Designing a minibinder for a FlgN family protein

The target is a FlgN family protein from Geovibrionaceae, possibly a single domain of it: MELVKDLIDILKSQEKLYQEMKHILECETECVVTWDANKTIELVKKKDTLAYKEKILDEAFRTGLKKIEKELGVEKLRVQDVPEEFAGEYHSELTEIRLKLITVVKEVARLNDSLKILYKTNMSLIEGVFGRLGLAGKNTYGINKGYGKGKTSTISKTG

The starting binder is a helical miniprotein of 63 residues: SMLSVMFKVWVELLFLIAKNGPEVKPEVEEIVEMAKDALDEPDDDEAEKKLEKILEKIKKKSQ

Computed backbone of the complex, before any changes:
Amino acid sequence: MELVKDLIDILKSQEKLYQEMKHILECETECVVTWDANKTIELVKKKDTLAYKEKILDEAFRTGLKKIEKELGVEKLRVQDVPEEFAGEYHSELTEIRLKLITVVKEVARLNDSLKILYKTNMSLIEGVFGRLGLAGKNTYGINKGYGKGKTSTISKTG
Amino acid sequence: SMLSVMFKVWVELLFLIAKNGPEVKPEVEEIVEMAKDALDEPDDDEAEKKLEKILEKIKKKSQ
Repeated sequence: MELVKDLIDILKSQEKLYQEMKHILECETECVVTWDANKTIELVKKKDTLAYKEKILDEAFRTGLKKIEKELGVEKLRVQDVPEEFAGEYHSELTEIRLKLITVVKEVARLNDSLKILYKTNMSLIEGVFGRLGLAGKNTYGINKGYGKGKTSTISKTG
Repeated sequence: SMLSVMFKVWVELLFLIAKNGPEVKPEVEEIVEMAKDALDEPDDDEAEKKLEKILEKIKKKSQ
């Protein structure tokens, strides 16, 4: 019962951390969409701090879950697998915080996936803008796809 | 994480462009190709390593 309370406290700390991560990723998304690099130093520091805290909380969670595994005599226990009899008066609270955490973790995962696509798109946009700038002044070349990599002069081909 | 490093790469690339203008076109094109390759890397640890190399490259060219 005390082990379940300790696990709930860890899960609540994780949920609060993931809410902060969600907010930071939303700010990052805004910076990337608007191409605003000036707000970025504080965001980098905040992301580094949250990554460190997340690592610590994940280890605390795994340790807390392993203590319950030993008490129950099971392996690979999931939070949803904690028996109601074992959780006692904490069962409802455990279920509630688990669902809250799952929700925000999914939101963070969605923001991460969206950011990966956005970075890839922005790299292509930078490439396109510099291609057009190069047309104005310098070593511009074909506009067709199928042009190889510019780093090695061995890749100029279509055939 | 690889996305945390990617954010740093994006920021440093923008500063490189702003500071130097069109003269850095070859460097920017190289960096963009390297970043796109890293973003296509399915192993996040390897993607992160690739991005760290890019970040060092940008910082060196900013000198």

The site is mostly helical and joins two stretches of the target, roughly E28 to D48 and N112 to L135. It offers nonpolar side chains such as W35, Y119, M123 and F130, along with charged ones such as D48, K120 and E127. The binder's first helix touches both stretches, and its second runs along the later one.

All structures and binding effects here are inferred by computation, not observed. Every change is in the binder, and each mutant is built from and compared with the reference, the best design up to that point.

What do V24P and K25R mean for target engagement? Probably much weaker engagement. In the binder's second helix, V24 grazes target F130 and K25 rests against it. The mutant has no reliable placement on the target. Arginine keeps the charge, while proline lacks a backbone NH and may disturb the helix, but the effects cannot be separated.

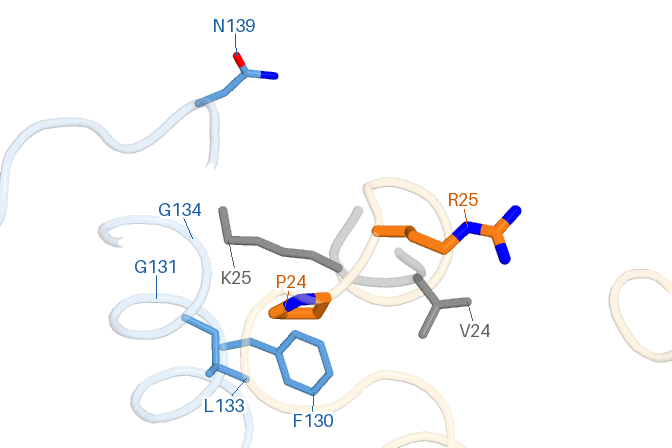
V24P and K25R overlaid on the earlier pose near target F130, G131 and L133, with old side chains gray, new ones orange and target residues blue. Only one of the repeated predictions is pictured each time, with dashes for its possible hydrogen bonds; only those that persist from model to model count as bonds in the text.

Briefly, how do V28P and L39I affect binding? They are predicted to impair it severely. Binder V28 touches target F130, and binder L39 lies against target Y119 and K120. No dependable complex emerges. Proline could kink the second helix, and isoleucine, branched next to the backbone, suits helices less well than leucine.

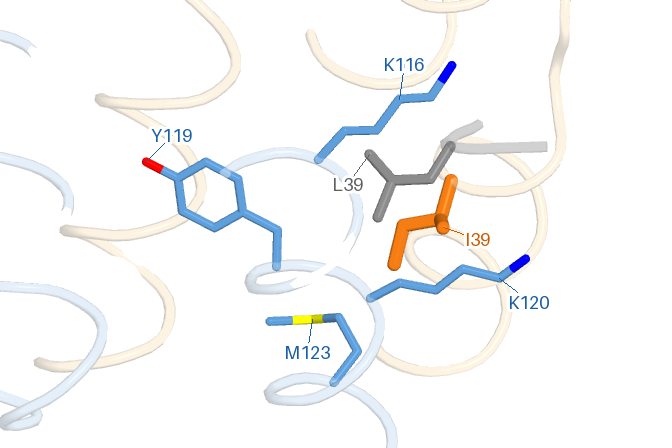
L39I overlaid on the earlier pose beside target K116, Y119, K120 and M123.

Is the mutant with L13I and L39V an improvement on the reference? No, it is a large predicted step backward. L13, in the binder's first helix, meets target M123, while L39 meets target Y119 and K120. Both replacements stay nonpolar, yet the pose becomes uncertain, which suggests that shape matters at one or both positions.

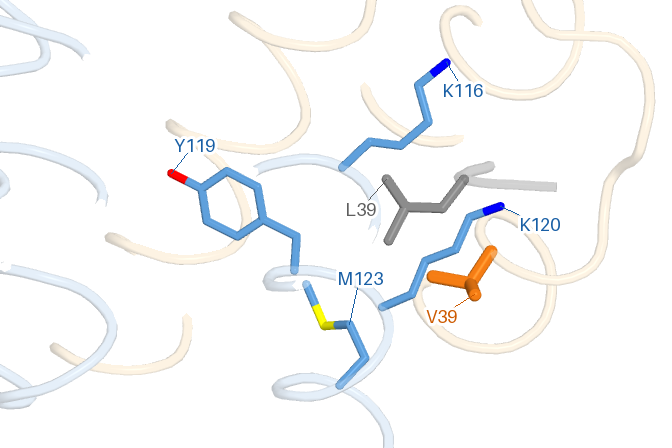
L39V with target K116, Y119, K120 and M123.

Which binds more strongly, the reference or the mutant with V11T and I17A? The reference, by prediction. Binder residue 11 still touches target T40, residue 17 still touches target F130, and binder W10 adds target M123. The contacts alone do not explain the loss, though both changes reduce the nonpolar surface on offer.

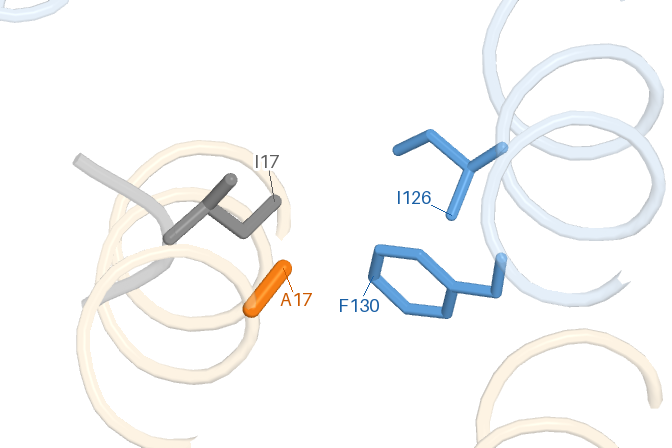
I17A with target I126 and F130.

What follows for engagement from P22R and K25R? It probably weakens greatly. Binder P22 brushes target F130 from the start of the second helix, and K25 leans on the same ring. The mutant cannot be placed with confidence. Losing proline may loosen the start of the helix, but K25R, common to this mutant and the first, could also be responsible.

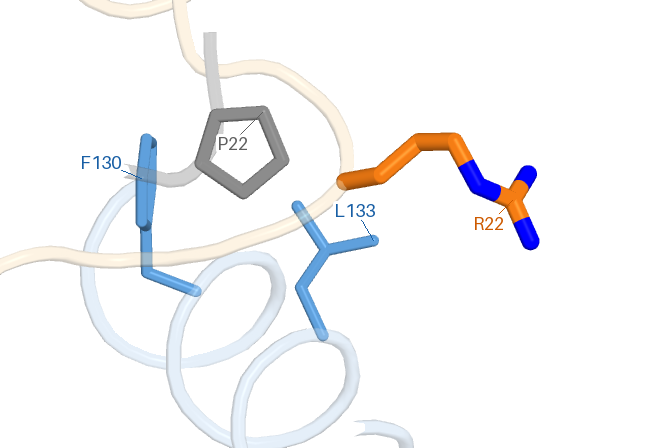
P22R overlaid on the earlier pose near target F130 and L133.

In short, what do L14P and L39M do to binding? The model says they badly impair it. Binder L14 covers target W35, and L39 adjoins target Y119 and K120. No trustworthy pose remains. Proline probably disrupts the first helix as well as removing a leucine from the tryptophan, so little can be concluded about the methionine.

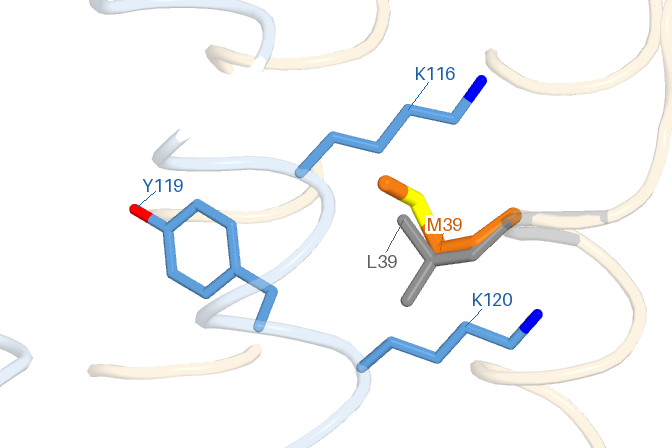
L39M overlaid on the earlier pose beside target K116, Y119 and K120.

Would M6Y with L14A improve on the reference? No, the prediction is far poorer. Binder M6 fits against target Y119 and M123, and L14 against target W35. The mutant's position is unresolved. A rigid ring may not fit where flexible methionine does, and alanine may leave the tryptophan uncovered.

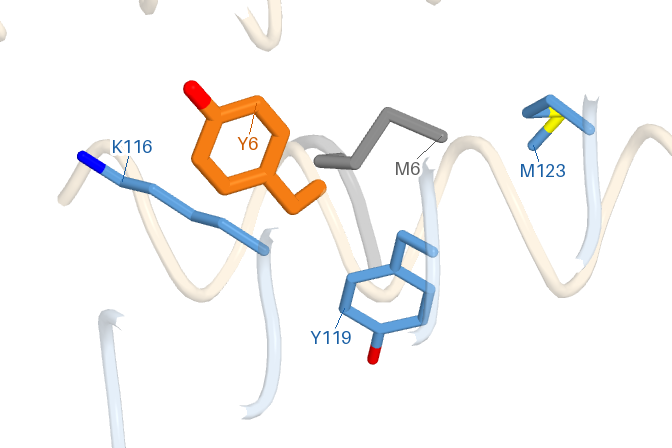
M6Y with target K116, Y119 and M123.

How does the mutant with V11K and D44E rank against the reference? The reference appears stronger in the model. Binder residue 11 moves from target T40 to I41, while residue 44, in the binder's third helix, has no lasting contact in either form. Binder L3 leaves target Y119, and W10 gains target M123. As with V11T, a more polar residue 11 may suit this patch poorly, although neither change is tested alone.

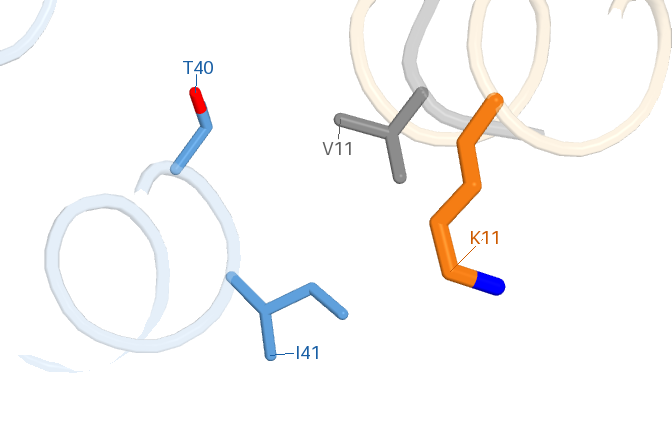
V11K with target T40 and I41.

What consequence do E29L and E33R have for engagement? Probably stronger engagement. Binder E29 has no persistent partner, whereas L29 nestles against target E127 and F130. Binder E33 sits near the equally negative target E127, and R33 removes that pairing without forming a stable contact. Binder W10 gains target N122, M123 and I126, while binder M6 loses target M123 and binder V32 loses target E127. Added nonpolar contact and reduced repulsion could both help. Both changes are carried forward into the new reference.

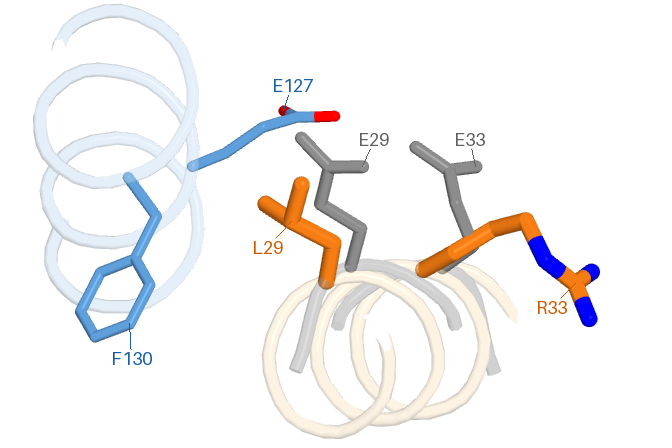
E29L and E33R with target E127 and F130.

Briefly, what is the effect of F7A and V32T on binding? They are predicted to improve it. Binder F7 presses on target E28, T40, L43, V44 and K47, while A7 touches only target Y119. Binder T32 keeps target M123 and I126 and adds E127. Binder S4 now hydrogen-bonds to target D48, M6 regains target M123, and W10 trades target I126 for T40. Removing the ring may let the first helix settle better, and threonine may suit the polar surroundings of target E127, but neither earns the credit alone. This mutant becomes the reference, with both changes kept.

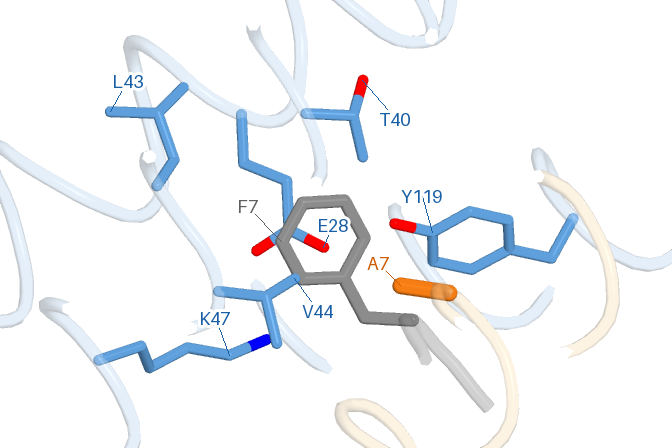
F7A with target E28, T40, L43, V44, K47 and Y119.

Is the mutant with K8V and L39V an advance? No, it is a predicted step backward. Binder K8 forms a salt bridge with target D48, whereas V8 only skims target I41 and V44. Binder L39 touches target K116 and K120, with a backbone hydrogen bond to K116. V39 loses that bond and lies on target K120 and M123. Losing either polar link could explain the result.

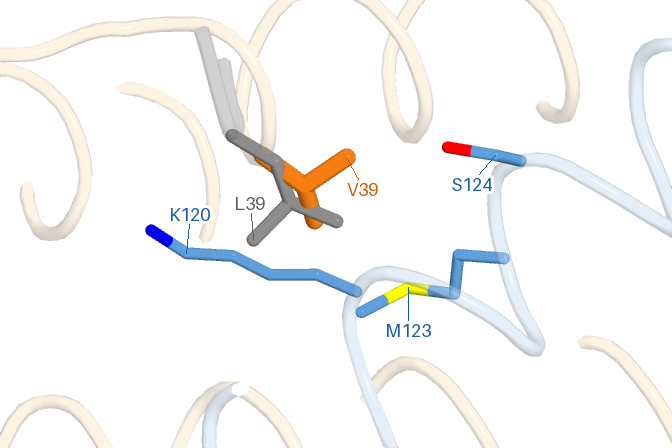
L39V near target K120, M123 and S124, with the old binder overlaid on the new pose.

Which holds the target better, the reference or the mutant with W10Y and L13V? The reference is expected to. Binder W10 spans the site, reaching target V32, W35 and T40 on one side and Y119, N122 and M123 on the other. Y10 keeps the latter group, adds target I126 and hydrogen-bonds to N122, but loses the former group. Binder V13 keeps target M123 and drops I126. The new bond apparently does not repay the reduced coverage.

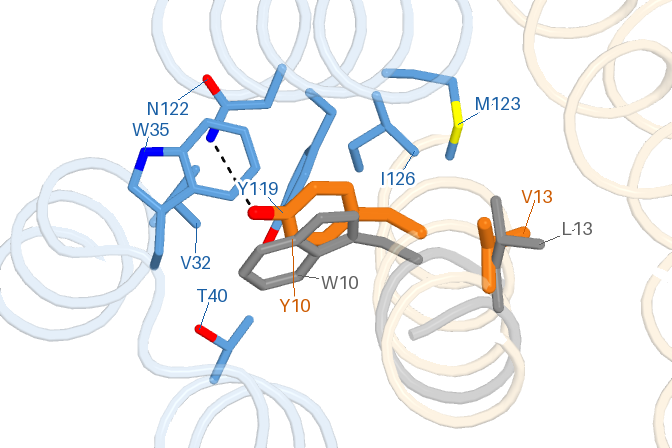
W10Y and L13V with target V32, W35, T40, Y119, N122, M123 and I126.

How should W10T and V28R alter engagement? It probably becomes far weaker. Threonine is too small to span the site as binder W10 does, and arginine puts a charge where binder V28 meets target F130. Either could account for the lack of a credible pose.

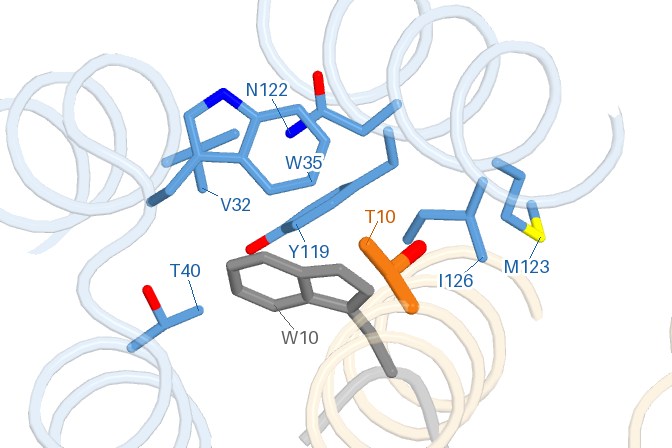
W10T with target V32, W35, T40, Y119, N122, M123 and I126.

What do K8W and T32V do to binding? They sharply impair it in the model. Binder W8 lies on target I41 and K45 but cannot form the salt bridge to D48. Restoring valine at binder position 32 keeps target I126 and E127 and loses M123, which binder M6 also loses. The missing charge pair is a plausible cause, and with K8W present the value of T32 stays unsettled.

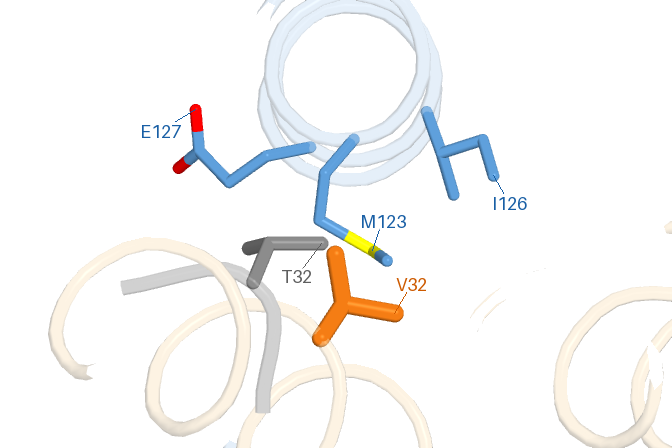
T32V with target M123, I126 and E127.

Do V11T and L13K make a better design than the reference? No, a much worse one is predicted. Binder V11 sits against target A37, T40 and I41, and L13 against target M123 and I126. The mutant finds no convincing pose. Both changes bring polar groups to largely nonpolar patches, where shedding water is probably costly.

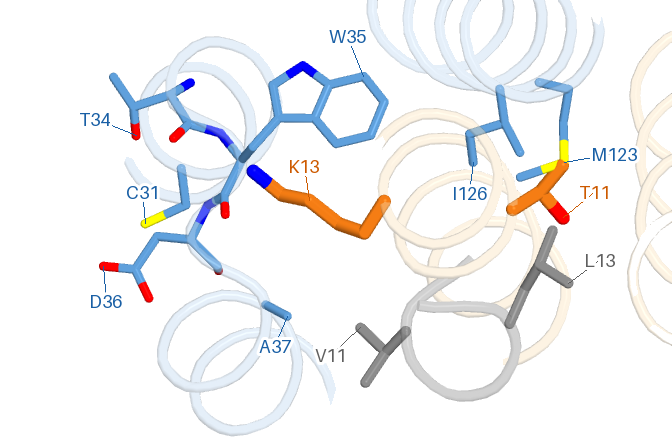
V11T and L13K overlaid on the earlier pose near target W35, A37, M123 and I126.

Which ranks higher for binding, the mutant with V28M and L29G or the reference? The reference, by a wide computed margin. Binder M28 still touches target F130, but G29 gives up the leucine's hold on target E127 and F130. Binder L13 and T32 also part from target M123. Glycine offers no side chain and destabilizes helices, making it the likelier cause, though this is not isolated.

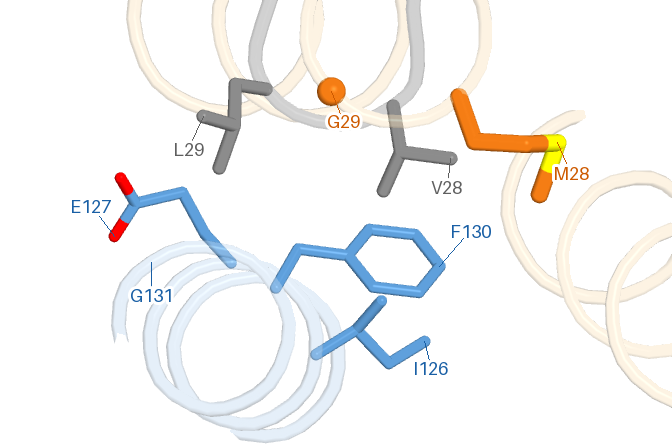
V28M and L29G with target I126, E127, F130 and G131.

What happens to engagement with F15I and L39F? It probably weakens. Binder F15 has only glancing contact with target A37 and N38, and I15 has no steady partner. Binder F39 lies on target Y119, K120 and M123 but loses K116, including the backbone hydrogen bond. Binder M6 shifts from target Y119 and M123 to K116. As with the other replacements for L39, a different shape may seat this end less well.

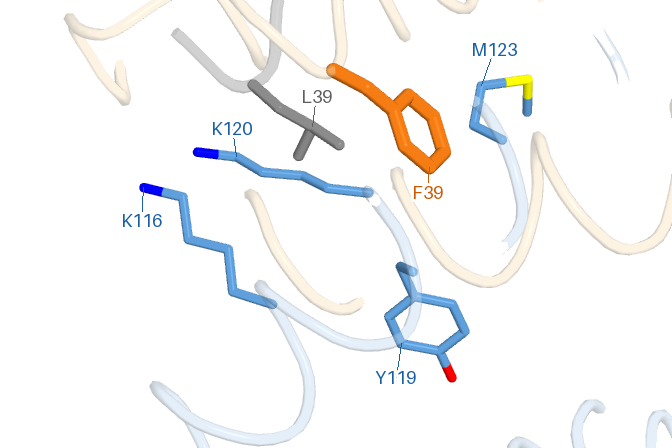
L39F with target K116, Y119, K120 and M123.

Briefly, how does binding respond to L3H and K36V? No real effect is predicted. Binder H3 keeps target N112 and loses K116. Binder V36 keeps only target K120, giving up M123, a hydrogen bond to S124 and a salt bridge with E127. Binder M6 gains target K116, and V9 picks up target M123 as M6 and L13 leave it. These gains may compensate, or the lost bonds may be worth little. The reference stays.

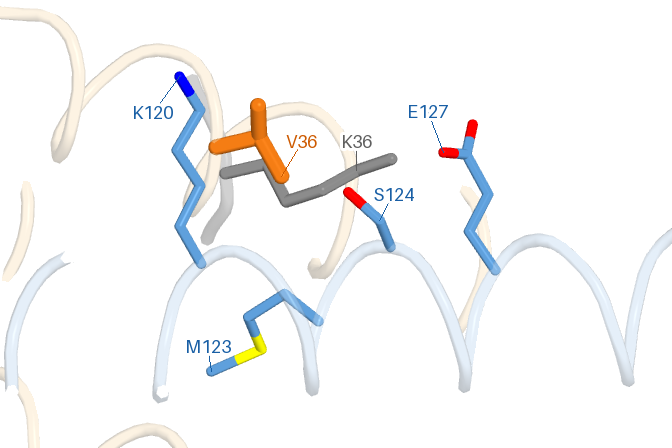
K36V with target K120, M123, S124 and E127.

Would K8M with L13M be an improvement on the reference? No, it is a major step backward by prediction. Binder M8 hardly reaches target I41 and loses the salt bridge to D48, while M13 retains target M123 and I126. Binder L29 loses target E127, and T32 loses target M123. Every mutant lacking K8 fares worse, which points to its charge, though each carries a second change.

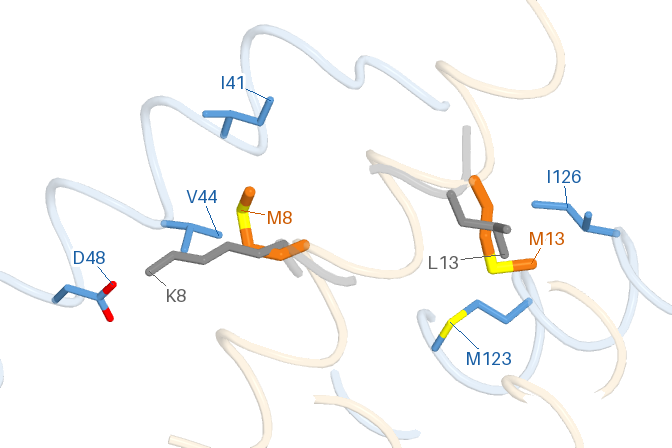
K8M and L13M with target I41, V44, D48, M123 and I126.

The best design overall carries F7A, E29L, V32T and E33R. It is predicted to bind far better than the starting binder, with a confidently modelled interface.

Its sequence is: SMLSVMAKVWVELLFLIAKNGPEVKPEVLEITRMAKDALDEPDDDEAEKKLEKILEKIKKKSQ

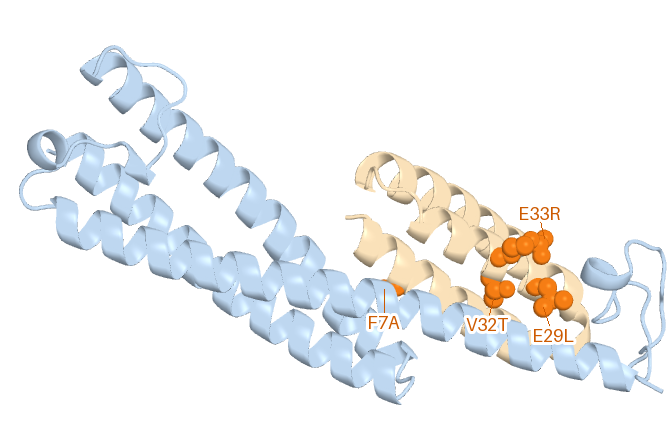
The final complex, with the target pale blue, the binder pale orange and the side chains that differ from the start as orange spheres.

What does this target want from a binder? Because the changes come in pairs, the lessons for single positions are inferences. On the binder's first helix, the predictions favor a broad aromatic W10 spanning the site from target W35 to Y119 and M123. Around it they favor nonpolar side chains: M6 on target Y119 and M123, V11 on target A37, T40 and I41, L13 on target M123 and I126, L14 on target W35, and I17 on target F130. A small residue suits binder position 7, and positive K8, together with S4, suits target D48.

On the binder's second helix, the predictions favor V28 and L29 against target F130, T32 beside target M123, I126 and E127, and L39 against target K116 and K120, with binder D40 supplying a salt bridge to K120. Binder positions 3 and 36 look more tolerant.

The predictions weigh against new prolines or glycines in these helices, acidic residues near target E127, polar side chains on the nonpolar patches, and losing the charge of binder K8. Even conservative replacements for binder L13 and L39 appear only in poorer mutants, so matching the target's shape seems to matter as much as being nonpolar.